# Antibody substitutions against an acyl carrier protein

The target is an acyl carrier protein from Acidobacteriota.

Target sequence: MDNSPIADKIIEIFAKFKNADASTITRETTFEDLGFDSLDGLNLIFEIEEEFDISVPDDKAQEMRSVGEVIDGVIQLLAEKGHKE

Starting antibody Fv, numbered sequentially along each chain: VH: DVQLQESGPSLVKPSQTLSLTCSVTGDSSNLVIWSWIRKFPGNRLEYMGYVMRSGKTNYNPSLKSRISITRDTSKNQYYLDLNSVTTEDTATYYCANLLYGYWGQGTLVTVSA VL: DIVLTQSPATLSVTPGNSVSLSCRASQSVGDLLHWYQQKSHESPRLLIKAATTLVSGIPSRFSGSGSGTDFTLSINSVETEDFGMYFCQQLSLRSFTFGGGTKLEIK

Computed backbone of the complex, before any changes:
Amino acid sequence: MDNSPIADKIIEIFAKFKNADASTITRETTFEDLGFDSLDGLNLIFEIEEEFDISVPDDKAQEMRSVGEVIDGVIQLLAEKGHKE
Amino acid sequence: DVQLQESGPSLVKPSQTLSLTCSVTGDSSNLVIWSWIRKFPGNRLEYMGYVMRSGKTNYNPSLKSRISITRDTSKNQYYLDLNSVTTEDTATYYCANLLYGYWGQGTLVTVSA
Amino acid sequence: DIVLTQSPATLSVTPGNSVSLSCRASQSVGDLLHWYQQKSHESPRLLIKAATTLVSGIPSRFSGSGSGTDFTLSINSVETEDFGMYFCQQLSLRSFTFGGGTKLEIK
Repeated sequence: MDNSPIADKIIEIFAKFKNADASTITRETTFEDLGFDSLDGLNLIFEIEEEFDISVPDDKAQEMRSVGEVIDGVIQLLAEKGHKE
Repeated sequence: DVQLQESGPSLVKPSQTLSLTCSVTGDSSNLVIWSWIRKFPGNRLEYMGYVMRSGKTNYNPSLKSRISITRDTSKNQYYLDLNSVTTEDTATYYCANLLYGYWGQGTLVTVSA
Repeated sequence: DIVLTQSPATLSVTPGNSVSLSCRASQSVGDLLHWYQQKSHESPRLLIKAATTLVSGIPSRFSGSGSGTDFTLSINSVETEDFGMYFCQQLSLRSFTFGGGTKLEIK
């Protein structure tokens, strides 16, 4: 299980969206596993942008299909934001 | 259920600022973006922009120099300011969540001398 | 920006007949496309979400199909309450855009 604060918060967002126990969600959990349609995925990306104060490029948002991909994408975007500051 | 309602003046003079309020009631805790759309005479819809709870915005490029969308999250209200209006800005204005298709009932704003 | 071209601009139909309305996107939007109905003096009403999913409470005579750039709203056996404007809207890019609309009117 990924213990990073970023990963924990992202898993919490996924769990709340589906009213599920966070302990059942792993990096390998896919949007399909959670029953997400494309709109749920888009709304999740906006929630992520709110939480982490980042901007996810549209093409990157459209490619993300799993919890792990979201975690890795957020970590990358935060690192890029920190480099510029 | 989520309900949206637009409010503001129905008549604005050319060169003035059109200011509208969107009031949101009901359970909106999982809704992040709030948009403004207008319908012109002749039934054309135009996306104007959105604001997120954080205050981040996205604006239609055609309006970017004149539009400001802001919010007060404590009141669950979202605001449209459109500067320097002309008669071409006469339209019915809506607020909406466009991801899930929740719309206010709309308010007609006429721009006339 | 993504341009949505709706055709025909006006569609005249006798109640009881079936119709199809077209929406074509200037670039792929995947399935991120909504269909709305708007009657006079009313707000837009979401009919079909994400290209193909019928919204709860919308009559089953409405259906959506397509993905990518070509989308169709079908109305099986049009009823008199169905006349009005129909719009498509994309959600693939954040500057969300609408099609020009199709007016469905009685023949």

All structures and outcomes here are computed predictions, not measurements.

## Heavy Ile33Pro + light Leu32Tyr

This pair of substitutions is predicted to favor binding. Light Leu32 meets only target Ser38, whereas the larger tyrosine also reaches Leu42 and Gln62. Heavy Pro33 keeps isoleucine's contact with target Phe46. The wider coverage may help, though neither substitution is tested alone. This candidate becomes the parent.

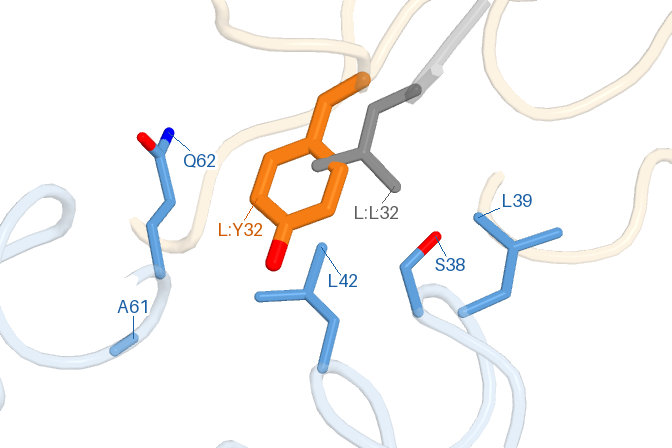
Light Leu32Tyr beside target Ser38, Leu42 and Gln62, with the old side chain gray, the new one orange and target residues blue. The close-ups each come from a single predicted structure, whose polar contacts are dashed; some don't hold up in repeat predictions, and the text doesn't count them.

## Heavy Ser54Leu + heavy Leu99Ile + light His34Tyr

Of the parent and this candidate, the better predicted binder is the parent. Heavy Leu54 keeps a backbone hydrogen bond to target Glu50 but cannot make serine's side-chain bond. Heavy Ile99 adds target Leu39 to its neighbors, and light Tyr34 touches Leu39 as histidine does. The contacts do not clearly explain the loss.

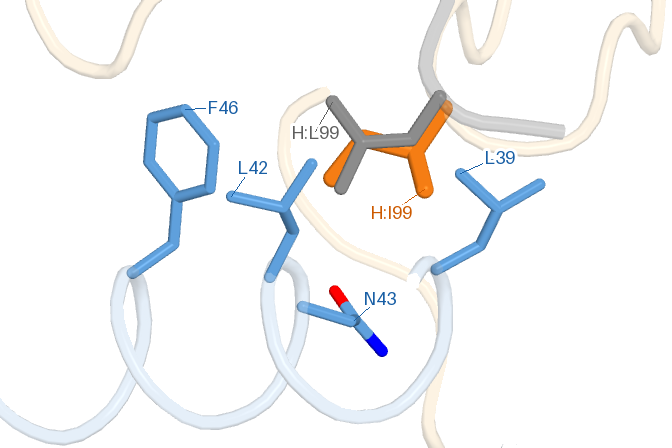
Heavy Leu99Ile with target Leu39, Leu42, Asn43 and Phe46.

## Light Tyr32His + light Leu91Phe + light Leu93Phe

The predicted verdict is reduced binding. Light Leu93 nestles among target Leu42, Ile45, Phe46, Val56 and Asp58, but phenylalanine retains only Asp58, perhaps because its rigid ring fits poorly. Light His32 gives up target Ser38 and Gln62, while light Phe91 adds Leu39.

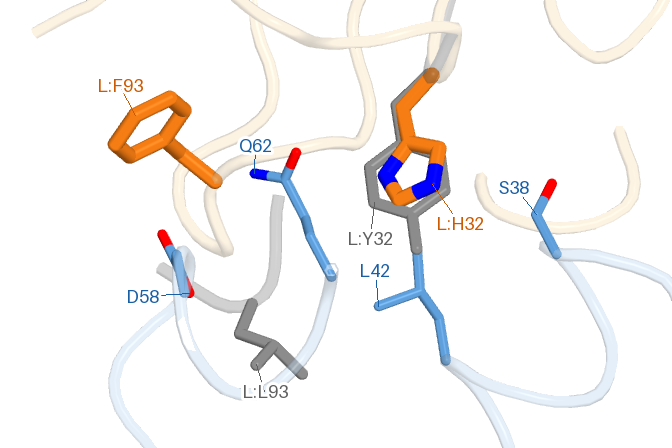
Light Leu93Phe and Tyr32His near target Leu42, Asp58 and Gln62, with the old binder overlaid on the new pose.

## Heavy Pro33Gln + heavy Leu99Gly

This candidate brings a predicted loss of affinity. Heavy Gln33 still touches target Phe46. Heavy Gly99 trades leucine's packing against target Leu42, Asn43 and Phe46 for a backbone hydrogen bond to Asn43, plausibly leaving a hydrophobic patch poorly covered.

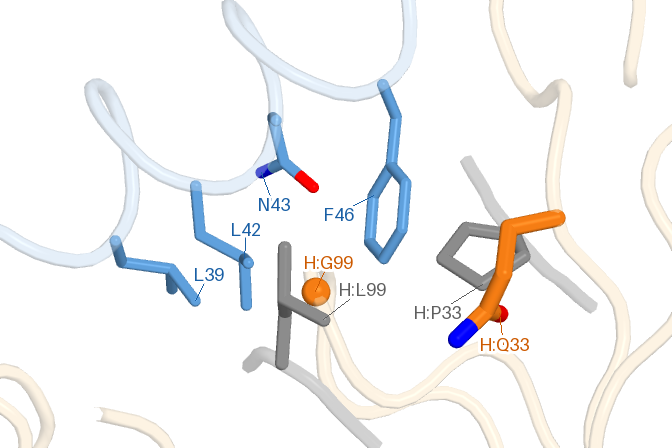
Heavy Leu99Gly and Pro33Gln with target Leu42, Asn43 and Phe46.

## Heavy Met52Gly

Relative to the parent, this substitution makes the predicted interaction much weaker. Methionine in CDR-H2 lies against target Phe46 and Glu50, while glycine only grazes Glu50. As this is the sole change, the long, nonpolar side chain appears important, though glycine may also loosen the loop.

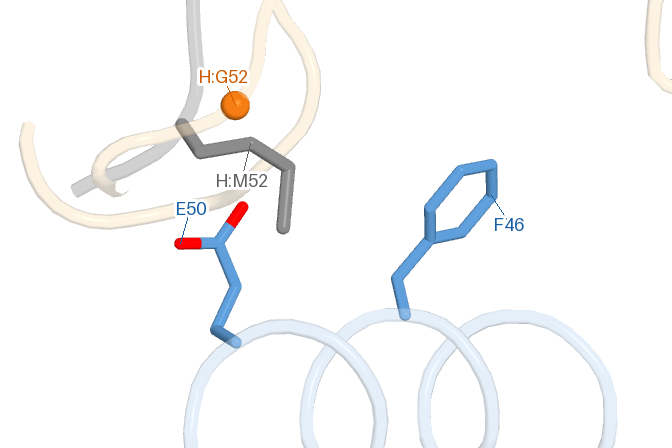
Heavy Met52Gly beside target Phe46 and Glu50.

## Heavy Ser54Asn + light Ala50Val + light Ser92Tyr

These substitutions have a roughly neutral influence on predicted binding. Heavy Asn54 stays against target Glu50 but loses serine's hydrogen bonds. Light Val50 gains contact with target Leu39, and light Tyr92 exchanges a bond to Asp58 for packing and a backbone bond at Gln62. Gains and losses may cancel, and the parent stays.

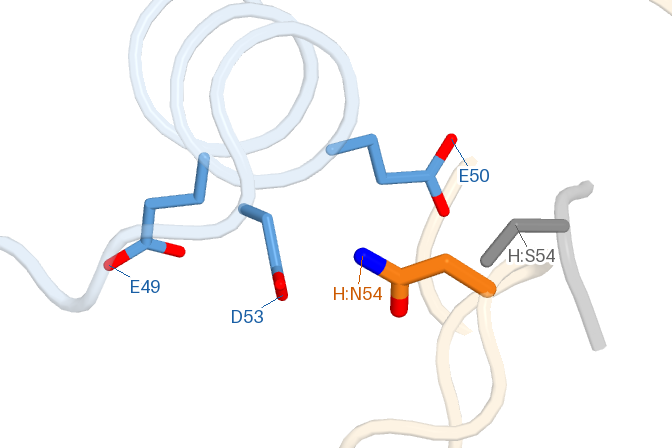
Heavy Ser54Asn near target Glu49, Glu50 and Asp53.

## Heavy Val32Ile + heavy Tyr50Leu

Between this candidate and the parent, the prediction prefers the parent. Heavy Ile32 preserves valine's contacts with target Asn43, Phe46 and Glu47. Heavy Tyr50 rests against target Phe46, but the shorter leucine makes no lasting contact, so losing the aromatic ring is the likelier cause.

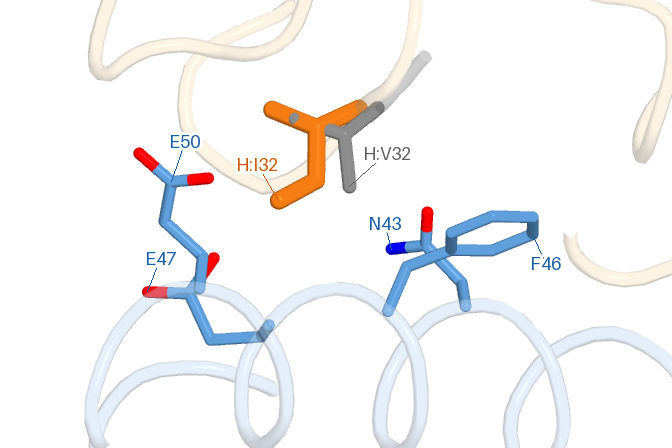
Heavy Val32Ile with target Asn43, Phe46 and Glu47.

## Heavy Lys56Arg

The verdict is essentially unchanged predicted binding. Lysine only brushes target Glu49 and Glu50, whereas arginine bonds to the Glu49 backbone and forms a salt bridge with Asp53. Exposed polar contacts compete with water, which may explain the small return. The parent is retained.

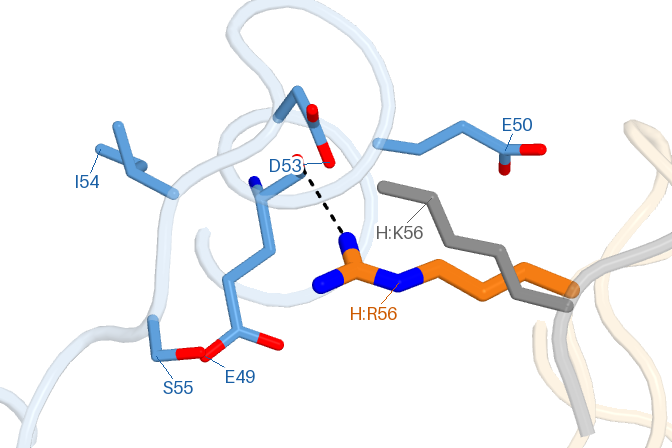
Heavy Lys56Arg near target Glu49, Glu50 and Asp53.

## Light Leu91Ile

This substitution yields a predicted affinity gain. Leucine sits against target Leu42, yet isoleucine only skims Leu39 and Leu42. Meanwhile, heavy Leu99 shifts its contact from target Phe46 to Leu39, and light Arg94 gains a bond to the target Val56 backbone. The benefit may therefore be indirect. This candidate becomes the parent.

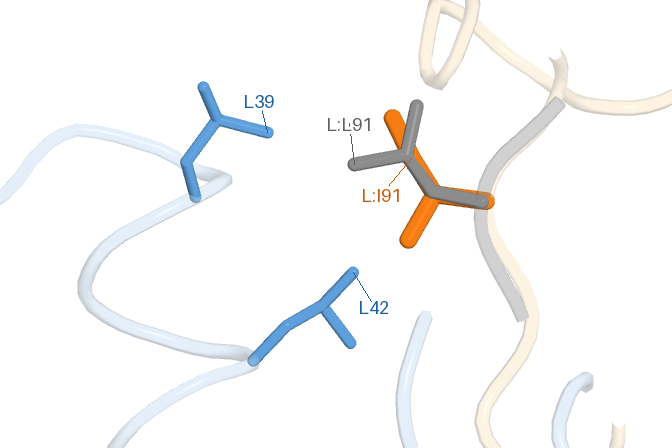
Light Leu91Ile beside target Leu39 and Leu42.

## Heavy Val32Ile

Compared with the parent, the predicted interaction is neither stronger nor weaker. Isoleucine keeps target Glu47 and adds Phe46, but loses the backbone bond to Asn43. This tolerance further implicates heavy Tyr50Leu in the earlier loss, although the parent differed. Valine stays.

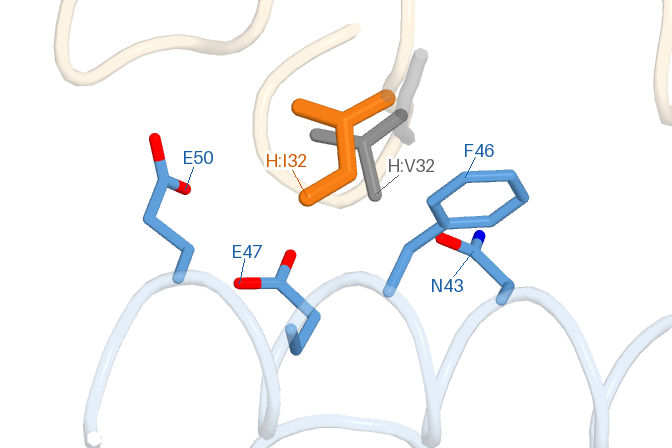
Heavy Val32Ile among target Asn43, Phe46, Glu47 and Glu50.

## Heavy Leu99Asn + light Arg94Asn

This pair is predicted to strongly disfavor binding. Heavy Asn99 replaces packing against target Leu39, Leu42 and Asn43 with a hydrogen bond to the Leu39 backbone. Light Asn94 loses arginine's salt bridge to target Glu49 and its bond to the Val56 backbone. Hydrophobic cover and charge pairing disappear together, so their costs cannot be separated.

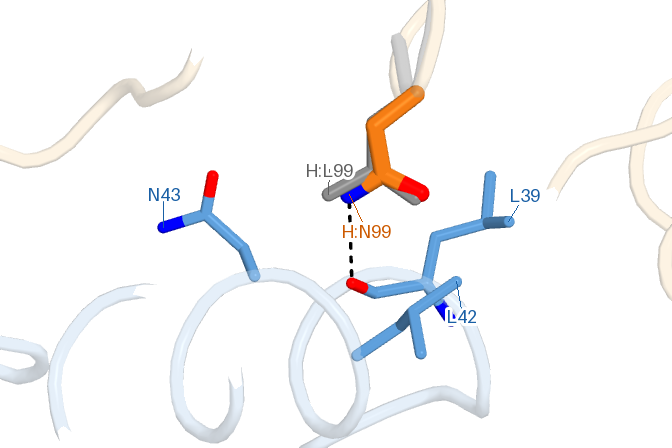
Heavy Leu99Asn with target Leu39, Leu42 and Asn43.

## Heavy Ser54His + heavy Lys56Arg + light Ser95Gly

Of the two designs, the better predicted binder is this candidate. Heavy His54 keeps serine's packing and backbone bond at target Glu50. Heavy Arg56 replaces lysine's glancing contacts with bonds to the target Glu49 and Ile54 backbones, and also engages Glu50. Light 95 has no stable target contact as either residue.

Arginine alone was neutral in an earlier parent, so the gain may depend on the combination. All three substitutions are carried forward.

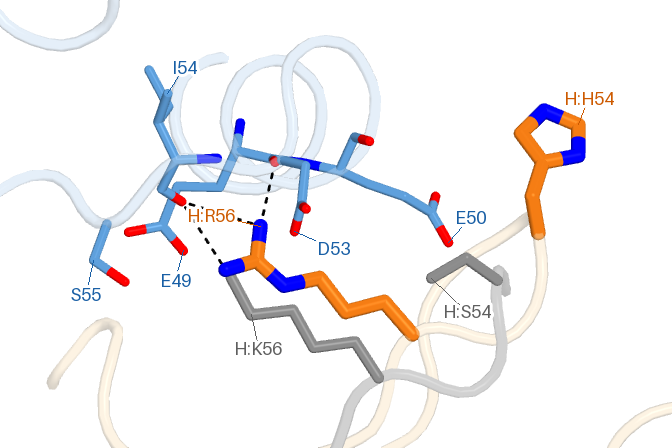
Heavy Lys56Arg and Ser54His with target Glu49, Glu50 and Ile54.

## Heavy Asn30Asp + heavy Leu99Glu + light Val29Leu

The computed verdict is weaker binding. Heavy Asp30 loses asparagine's hydrogen bonds to target Phe17 and Asn43. Heavy Glu99 retains only Phe46 of leucine's target partners. Both bring negative charge toward an acidic target, which probably outweighs light Leu29's new backbone bond to target Gln62.

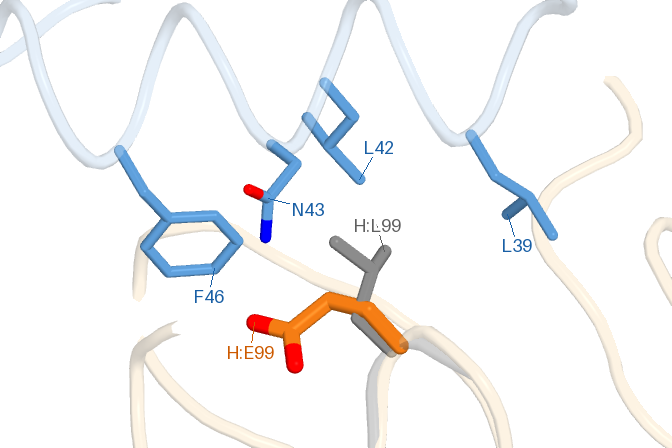
Heavy Leu99Glu with target Leu39, Leu42, Asn43 and Phe46.

## Heavy Leu31Asn + light Leu93Ile

Predicted affinity falls with this pair. Heavy 31 remains peripheral, near target Asn43. Light Ile93 keeps most of leucine's packing but loses target Val56 and the backbone bond to Asp58. This suggests that shape matters here as well as hydrophobicity, though the heavy substitution may contribute.

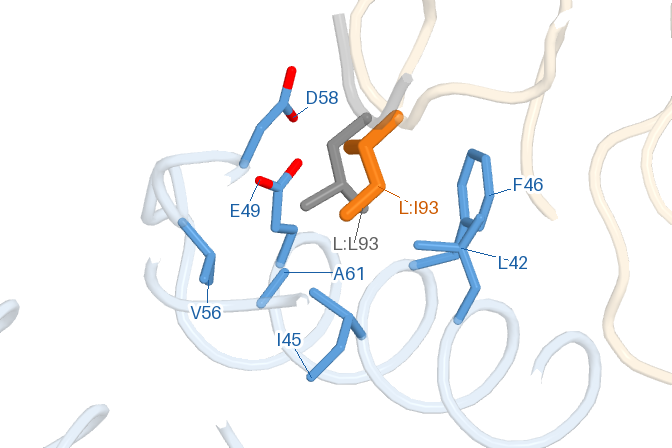
Light Leu93Ile among target Leu42, Ile45, Phe46, Val56 and Asp58.

## Heavy Pro33Thr + light Leu93Gly

Relative to the parent, these substitutions make the predicted interaction far weaker. Heavy Thr33 still meets target Phe46, but light Gly93 abandons leucine's whole pocket and merely brushes target Asp58. The emptied pocket is the likelier explanation.

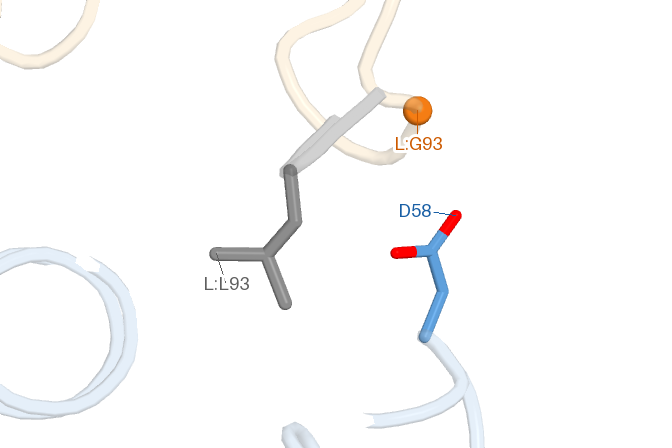
Light Leu93Gly near target Asp58, with the old binder overlaid on the new pose.

## Heavy Asn30Met + heavy Pro33Leu + heavy Tyr100Trp

This combination is predicted to disfavor binding. Heavy Met30 still touches target Phe17 but loses asparagine's hydrogen bonds, and heavy Leu33 keeps target Phe46. Heavy Trp100 preserves tyrosine's packing but not its bond to target Asp40. The lost polar contacts may account for the decline.

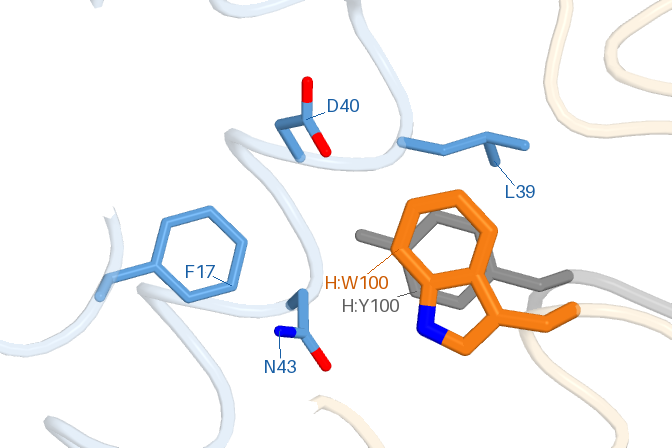
Heavy Tyr100Trp with target Leu39, Asp40 and Asn43.

## What this target wants from a binder

The best design carries heavy Ile33Pro + Ser54His + Lys56Arg and light Leu32Tyr + Leu91Ile + Ser95Gly. It is predicted to bind far better than the start, with a confidently modelled interface.

Final sequences: VH: DVQLQESGPSLVKPSQTLSLTCSVTGDSSNLVPWSWIRKFPGNRLEYMGYVMRHGRTNYNPSLKSRISITRDTSKNQYYLDLNSVTTEDTATYYCANLLYGYWGQGTLVTVSA VL: DIVLTQSPATLSVTPGNSVSLSCRASQSVGDYLHWYQQKSHESPRLLIKAATTLVSGIPSRFSGSGSGTDFTLSINSVETEDFGMYFCQQISLRGFTFGGGTKLEIK

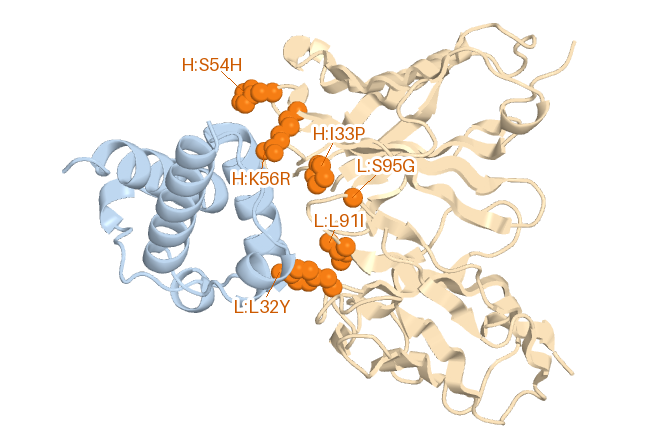
The final complex, with the target pale blue, the binder pale orange and side chains that differ from the start as orange spheres.

The predictions favor well-fitted hydrophobic cover over target Leu39, Leu42, Ile45 and Phe46. Heavy Met52 has the most direct support, alongside heavy Tyr50 and Pro33 at target Phe46. Leucine is preferred at heavy 99 and light 93, although every replacement there came with other substitutions. Light Tyr32 extends the covered surface, and light Ile91 seems to help indirectly.

Around this core, the predictions favor polar partners for an acidic surface. Heavy Arg53 pairs with target Glu47, light Arg94 with Glu49, and light Lys49 with Asp37. Heavy Asn30, Arg56 and Tyr100 supply hydrogen bonds.

They argue against glycine or polar replacements at the core hydrophobic positions, added negative charge, and extra bulk at light 93. Additional contacts alone do not ensure better predicted binding.